The target is a glutaredoxin family protein from Cystobacterineae.

Target sequence: MKVDIYSKPSCSLCDEAIDVVERVRARIPFELRIISILEDPAAMMAWRYDIPVVVMDGEPAFKHRVDEAAFEARLRRG

Starting antibody Fv, with heavy and light chains each numbered sequentially: VH: QVQLVQSGAEVKKPGASVKVSCKASGYTFTDHYMHWVRQAPGQGLEWMGYINTKRGRTKYNEKFKGKATMTSDTSASTAYMELSSLRSDDTAVYYCARKDDYFDGYDYWGQGTTVTVSS VL: DIVMTQSPSTLSASVGDRVTITCKASQSVFIVLAWYQQKPGKAPKLLISDVSNLQSGVPSRFSGSGSGTEFTLTISSLQPDDFATYFCQQKSGEPYTFGQGTKLEIK

The two are predicted to dock like this:
Amino acid sequence: MKVDIYSKPSCSLCDEAIDVVERVRARIPFELRIISILEDPAAMMAWRYDIPVVVMDGEPAFKHRVDEAAFEARLRRG
Amino acid sequence: QVQLVQSGAEVKKPGASVKVSCKASGYTFTDHYMHWVRQAPGQGLEWMGYINTKRGRTKYNEKFKGKATMTSDTSASTAYMELSSLRSDDTAVYYCARKDDYFDGYDYWGQGTTVTVSS
Amino acid sequence: DIVMTQSPSTLSASVGDRVTITCKASQSVFIVLAWYQQKPGKAPKLLISDVSNLQSGVPSRFSGSGSGTEFTLTISSLQPDDFATYFCQQKSGEPYTFGQGTKLEIK
């Protein structure tokens, strides 16, 4: 499972989402990337006002906030 | 009503330090990063850095590393910036500014704190 | 550092005029560009974020446009309250730099 979190610097919503994802990652290993939309023009155009965006195996799964239980359940489905 | 209220003006001698406070009200203090911006007399605006108010993590403009130390007190909803080893070219107005997560603007500013360093 | 260069440095205009202020970046900042208004002795005030998004409470006579390296702030019909200094700021790359300012004066 690959998880990408699209974020930006000095973003409190982004920090909270990353905390949730890392909490689950401490229990269930997966590949995690934190991507700044400032470095990704396509993500900037697509998701600038939706960040943080959590993408799981290439599919957008969460925006703004991450429910921990929902994230873990989706992770376990594969 | 969102409000940022800064501590009053300071007059200091070279070599001293100063701690500027920025008390927030009207919103959840830990939901927003606080940035600091300075303006020397007759000059433009200069970004100094930010603090994650919830966790205390900081990022500094390289120019101010070693000069500025940013902290926060979540129980008092207050951000602080300490300037050390003051020199005359540290004379400026120092602003705290709240960052908006969605649009990246500084949507609320403190009134500014004038720090004057004179020998 | 990304250098933000404003033009003109000073602009004289009359009430009712349409005015345009330009901000040029030394490298692309995409749309991560804000405009602030500052009156003497006061803190800056956010007018526009993300090039063209008008802050709540800011009059609709203010507008912004541009992308990449060149951006404009336009005031469609200048009012007495609009005489101030205007700054652009990029947040595409650290340090988050401001333009040097444009002083808008009454003619």
């Amino acid at each position: 499972m690959k998880v990408d979190i699209y974020s930006k610097p000095s973003c409190s919503l982004c920090d909270e989402a990353i905390d949730v994802v890392e909490r689950v990652r401490a229990r269930i290993p997966f590949e995690l990337r934190i991507i700044s939309i400032l470095e990704d023009p396509a993500a900037m155009m697509a998701w600038r006002y939706d960040i943080p965006v959590v993408v799981m195996d290439g599919e957008p799964a969460f925006k703004h906030r991450v429910d921990e239980a929902a994230f873990e359940a989706r992770l376990r489905r594969g | 009503q969102v409000q940022l209220v800064q501590s009053g003006a300071e007059v200091k001698k070279p070599g001293a330090s100063v701690k500027v406070s920025c008390k927030a009200s009207g919103y959840t203090f830990t939901d927003h990063y606080m940035h600091w911006v300075r303006q020397a007399p007759g000059q433009g605006l200069e970004w100094m850095g930010y603090i994650n108010t919830k966790r205390g993590r900081t990022k500094y403009n390289e120019k101010f590393k070693g000069k500025a130390t940013m902290t926060s007190d979540t129980s008092a909803s207050t951000a602080y910036m300490e300037l050390s080893s003051l020199r005359s070219d540290d004379t400026a107005v120092y602003y705290c500014a709240r960052k908006d997560d969605y649009f990246d603007g500084y949507d609320y500013w403190g009134q500014g704190t004038t720090v004057t360093v004179s020998s | 550092d990304i250098v933000m260069t404003q033009s003109p440095s000073t602009l004289s205009a009359s009430v009712g005029d349409r005015v345009t202020i330009t901000c040029k970046a030394s490298q692309s900042v995409f749309i991560v560009l804000a405009w602030y208004q500052q009156k003497p002795g006061k803190a800056p005030k956010l007018l526009i974020s993300d090039v063209s998004n008008l802050q709540s409470g800011v009059p609709s006579r203010f507008s912004g446009s541009g992308s990449g390296t060149e951006f404009t702030l336009t005031i469609s019909s200048l009012q007495p309250d609009d005489f101030a200094t205007y700054f652009c700021q990029q947040k595409s790359g650290e340090p988050y730099t401001f333009g040097q300012g444009t002083k808008l004066e009454i003619k």

All structures and binding changes here are computed predictions, not laboratory measurements.

## Step 1: Heavy R55N

Is binding to the target lower or higher after heavy R55N?

Prediction: Lower. In the parent, the best design so far, heavy R55 in CDR-H2 forms salt bridges with target E16 and D19. Asparagine is shorter and neutral, so it probably serves this acidic helix less well, though the variant cannot be placed reliably. The parent stays.

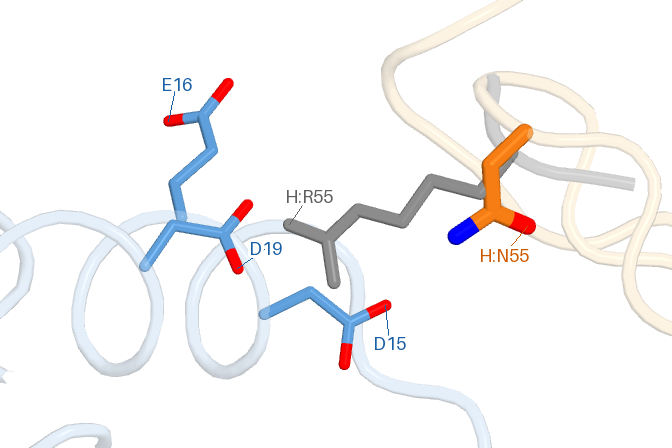
Heavy R55N with target D15, E16 and D19; close-ups show the old side chain in gray, the new in orange and target residues in blue. These views use one predicted model apiece and draw its polar contacts as dashes; the text counts only contacts that most of the models share.

## Step 2: Heavy Y33S

Would dropping heavy Y33S from the panel mean missing a better binder?

Prediction: No, drop it; modelled binding declines. Heavy Y33 in CDR-H1 lies against target S10, C11, S12 and D15 and hydrogen-bonds to D15. The variant's pose is uncertain, but serine seems too small to cover that surface.

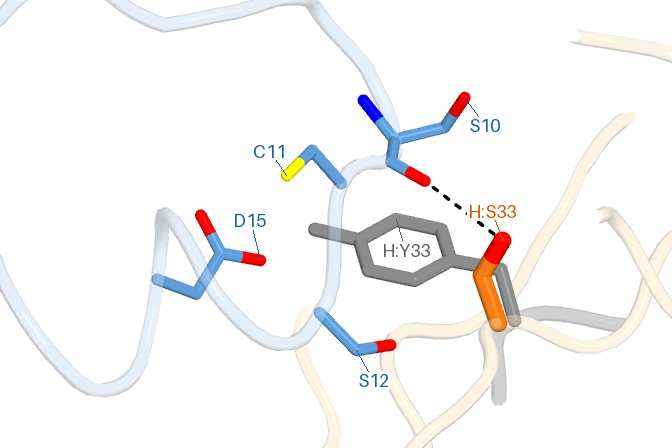
Heavy Y33S with target S10, C11, S12 and D15.

## Step 3: Heavy R55T and Y102D

Will the target be bound less tightly after heavy R55T and Y102D?

Prediction: Yes, weaker binding is expected, and neither swap is kept. Heavy R55 pairs with target E16 and D19, while heavy Y102 in CDR-H3 rests against target L13 and H64, its backbone hydrogen-bonding to K8. Losing either the positive charge or the ring could hurt. With two swaps and no dependable pose, their shares are unknown.

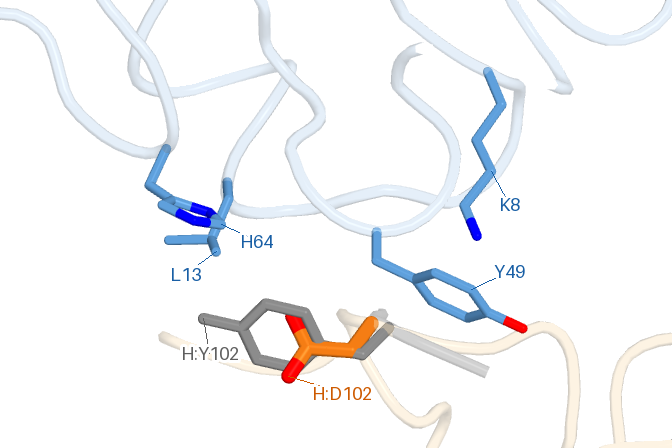
Heavy Y102D with target K8, L13, Y49 and H64.

## Step 4: Light S92M

Would light S92M make the binder better?

Prediction: Probably, yes. Light S92 in CDR-L3 only grazes target L38, whereas the longer, nonpolar methionine packs against it. Elsewhere, heavy D101 gains contact with target L13, and heavy K99 no longer sits near the like-charged target K8. The benefit in this parent could come from the methionine's packing or from these shifts. Light M92 is carried forward.

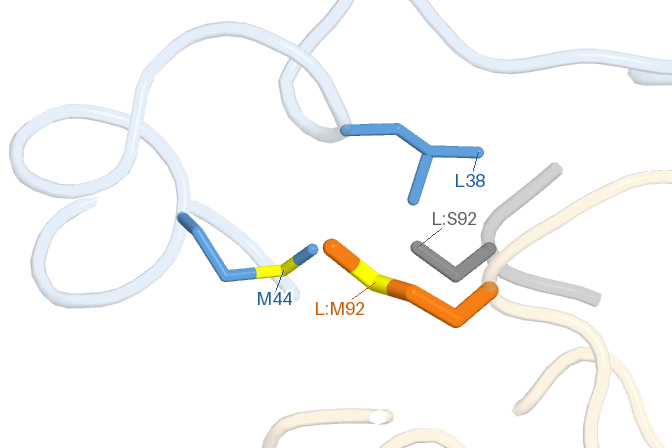
Light S92M with target L38 and M44.

## Step 5: Heavy D101N

Is binding lower or higher after heavy D101N?

Prediction: Far lower in the model, so the parent stays. Heavy D101 in CDR-H3 nestles against target C11, S12 and L13, hydrogen-bonding to the backbone of the last two and, through its own backbone, to K8. Backbone NH groups at the start of a helix favor a negative partner. Asparagine keeps the size but loses the charge, a plausible cause, although the variant has no trustworthy pose.

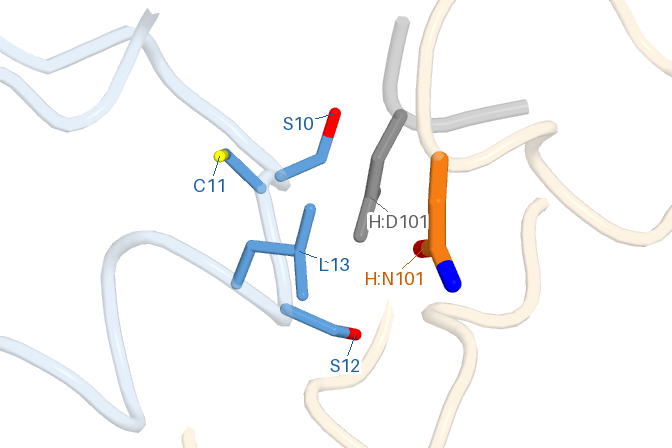
Heavy D101N with target S10, C11, S12 and L13.

## Step 6: Heavy Y33W and R55Y

Would skipping the pair heavy Y33W and R55Y mean missing a better binder?

Prediction: No, skip it; computed binding falls sharply. In this parent, heavy Y33 covers target S10 through S12 and hydrogen-bonds to D15, and heavy R55 forms a salt bridge with target D19. Tryptophan adds bulk and lacks the hydroxyl, while tyrosine cannot replace arginine's charge. Either could be costly, but the new contacts cannot be read with confidence.

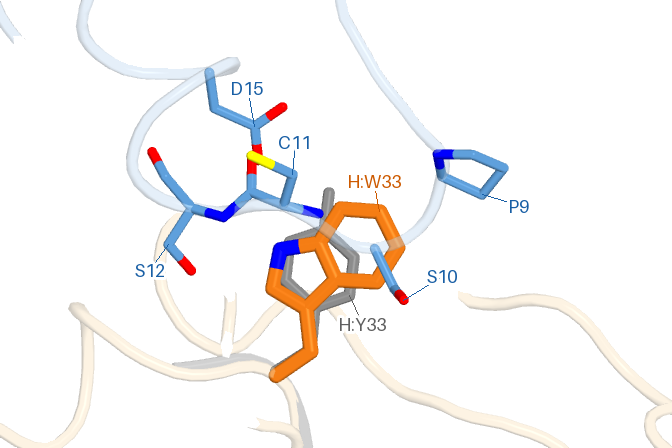
Heavy Y33W, with the variant laid onto the parent's pose, beside target P9, S10, C11, S12 and D15.

## Step 7: Light N53K

Will the target be bound less tightly after light N53K?

Prediction: No, tighter binding is expected. Light N53 in CDR-L2 hydrogen-bonds to target Y49, which the lysine hardly reaches. A hydrogen bond from the backbone of heavy H32 to target S12 also disappears. These contacts do not explain the gain. Light K53 joins the parent.

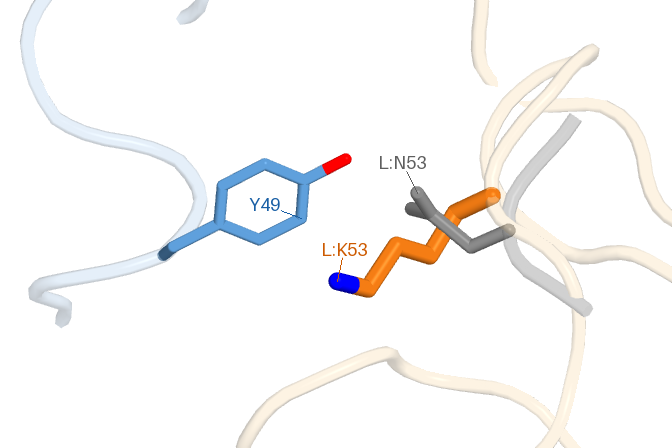
Light N53K with target Y49.

## Step 8: Light I31L

Would light I31L make the binder better?

Prediction: Probably not; it looks worse. Both isomers lie against target R48 from CDR-L1. With leucine, however, neighboring light F30 loses its packing against target M44 and M45, and heavy R55 loses its salt bridge to target E16. Moving the side chain's branch point may disturb how the loop sits. Light I31 stays.

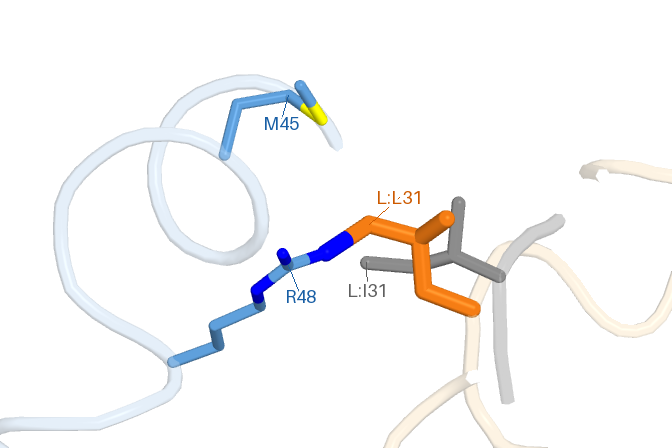
Light I31L with target M45 and R48.

## Step 9: Heavy D104I

Is binding lower or higher after heavy D104I?

Prediction: Much lower, as modelled. Heavy D104 in CDR-H3 leans on target K8 and forms a salt bridge with it. Isoleucine would offer that charge only hydrocarbon, which may account for the decline, though the variant's placement is unresolved. Heavy D104 is retained.

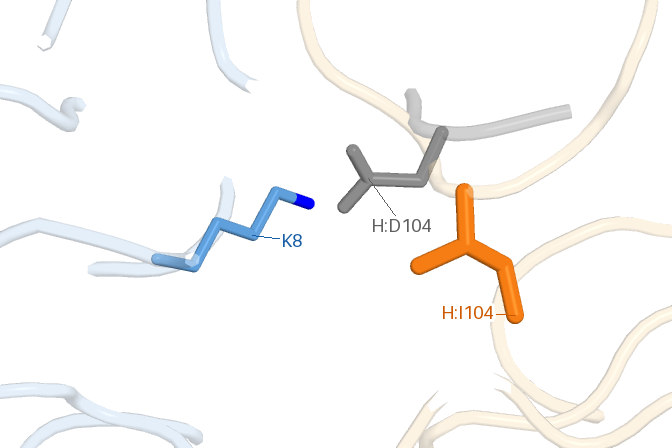
Heavy D104I with target K8.

## Step 10: Heavy K54L

Would leaving out heavy K54L mean missing a better binder?

Prediction: No, leave it out; predicted binding drops steeply. Heavy K54 in CDR-H2 forms a salt bridge with target E16, while leucine finds no consistent contact. Target E16 also loses its bridge to heavy R55 and ends up near the acidic heavy D31, suggesting that attraction gives way to repulsion. Packing is lost too, between heavy D101 and target L13 and between light F30 and target P41.

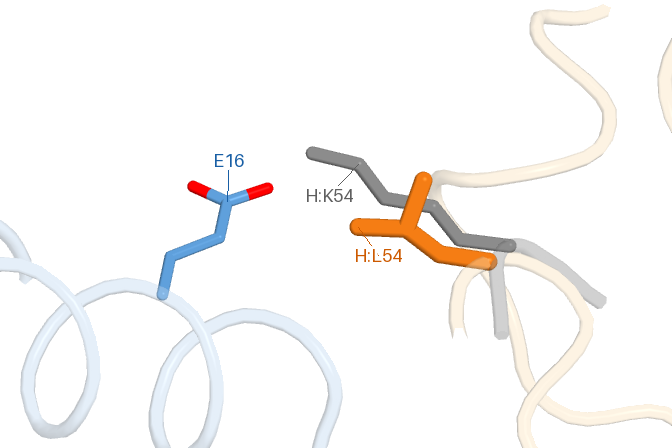
Heavy K54L with target E16.

## Step 11: Heavy Y50R

Will the target be bound less tightly after heavy Y50R?

Prediction: Yes, less tightly in the model. Heavy Y50 in CDR-H2 rests against target S10, and arginine makes a hydrogen bond there instead. Heavy Y102 gains contacts with target K8, Y49 and D50. However, heavy K99 loses its hydrogen bond to the target S10 backbone, and heavy D101 loses its bond to target K8 and its packing against L13. A long, charged side chain may unsettle CDR-H3, but the evidence is mixed. The parent stays.

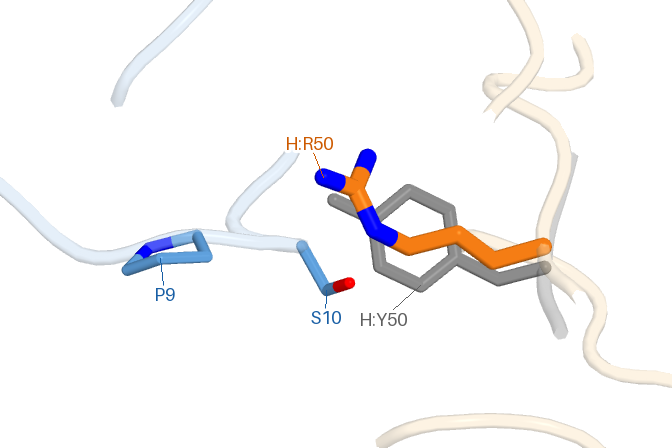
Heavy Y50R with target P9 and S10.

## Step 12: Light K91E

Would light K91E make the binder better?

Prediction: Probably, yes. Either residue at this CDR-L3 position only brushes target L38, so the effect appears indirect. Heavy Y102 gains packing against target Y49 and I51 and a hydrogen bond to the I51 backbone, while giving up packing against H64. Heavy K99 loses its contacts with target S10. The charge reversal may help CDR-H3 settle differently. Light E91 is carried forward.

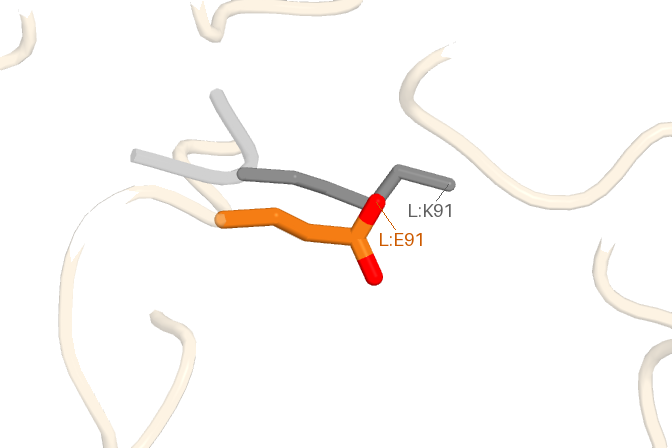
Light K91E, with no target residue close enough to be drawn.

## Step 13: Heavy Y50T and F103H

Is binding lower or higher after heavy Y50T and F103H?

Prediction: Higher, as computed. Threonine at heavy 50 keeps little of tyrosine's contact with target S10, and heavy K99 now packs there. In CDR-H3, histidine at heavy 103 lies against target Y49, as phenylalanine does. The smaller threonine may free space, or the more polar ring may suit its surroundings, but neither swap is tested alone. Both enter the parent.

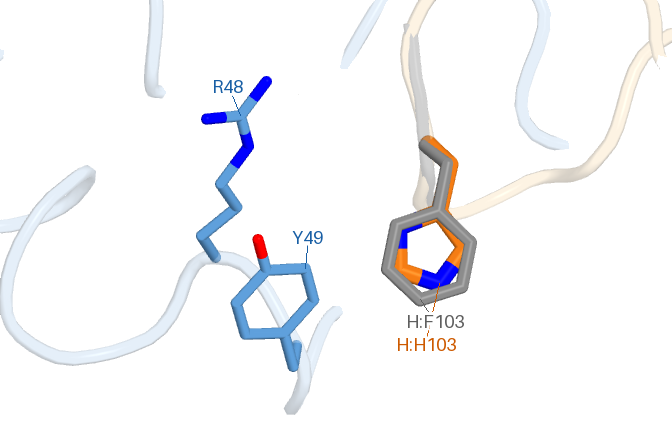
Heavy F103H with target R48 and Y49.

## Step 14: Light M92S

Would dropping light M92S from the panel mean missing a better binder?

Prediction: No, it is expected to bind about the same. Returning to serine removes most of the contact with target L38, with no changes elsewhere. That packing seems dispensable in this parent, so the benefit in step 4 may depend on the surrounding residues. The parent keeps light M92.

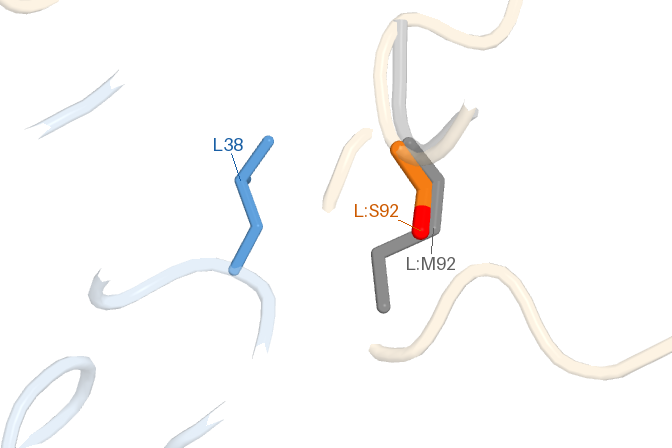
Light M92S with target L38.

## Step 15: Light V32L

Will the target be bound less tightly after light V32L?

Prediction: Yes, modelled binding weakens. Light V32 in CDR-L1 skims target L38, M44 and R48, and the larger leucine presses against L38 and M44. The backbone of heavy Y102 gains a hydrogen bond to target R48, while that of heavy D101 loses one to target K8. The extra bulk may nudge CDR-H3 out of place. Light V32 stays.

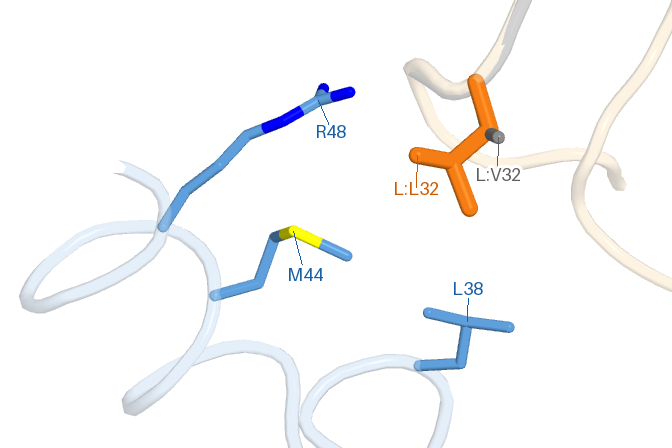
Light V32L with target L38, M44 and R48.

## What the predictions favor

The best design comes from step 13. It carries heavy Y50T and F103H with light N53K, K91E and S92M, and is predicted to bind far better than the start.

Final sequence: VH: QVQLVQSGAEVKKPGASVKVSCKASGYTFTDHYMHWVRQAPGQGLEWMGTINTKRGRTKYNEKFKGKATMTSDTSASTAYMELSSLRSDDTAVYYCARKDDYHDGYDYWGQGTTVTVSS VL: DIVMTQSPSTLSASVGDRVTITCKASQSVFIVLAWYQQKPGKAPKLLISDVSKLQSGVPSRFSGSGSGTEFTLTISSLQPDDFATYFCQQEMGEPYTFGQGTKLEIK

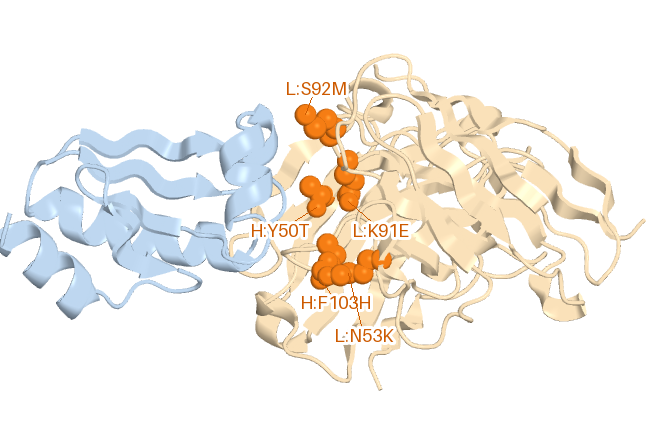
The whole final complex, with the target pale blue, the binder pale orange and side chains that differ from the start as orange spheres.

Along the target's acidic helix, the predictions favor positive side chains at heavy 54 and 55, facing E16 and D19. They favor tyrosine at heavy 33, spanning target S10 to S12 and reaching D15, and aspartate at heavy 101, meeting the backbone where the helix begins. Heavy 104 also suits aspartate, whose salt bridge is to target K8 at the start and R48 in the final model.

Rings supply much of the remaining contact: heavy Y102 against target L13 and Y49 through I51, heavy H103 against target Y49, and light F30 against target P41, M44 and M45. None is swapped alone, so their individual worth is uncertain. Light K53 and E91 are favored despite scant direct contact, heavy T50 and H103 are supported only as a pair, and light 92 accepts methionine or serine in the final design.

The predictions argue against removing the charges at heavy 54, 55, 101 and 104, shrinking heavy 33 to serine, or placing arginine at heavy 50. At light 31 and 32, they prefer the beta-branched isoleucine and valine to leucine, even where leucine touches more of the target.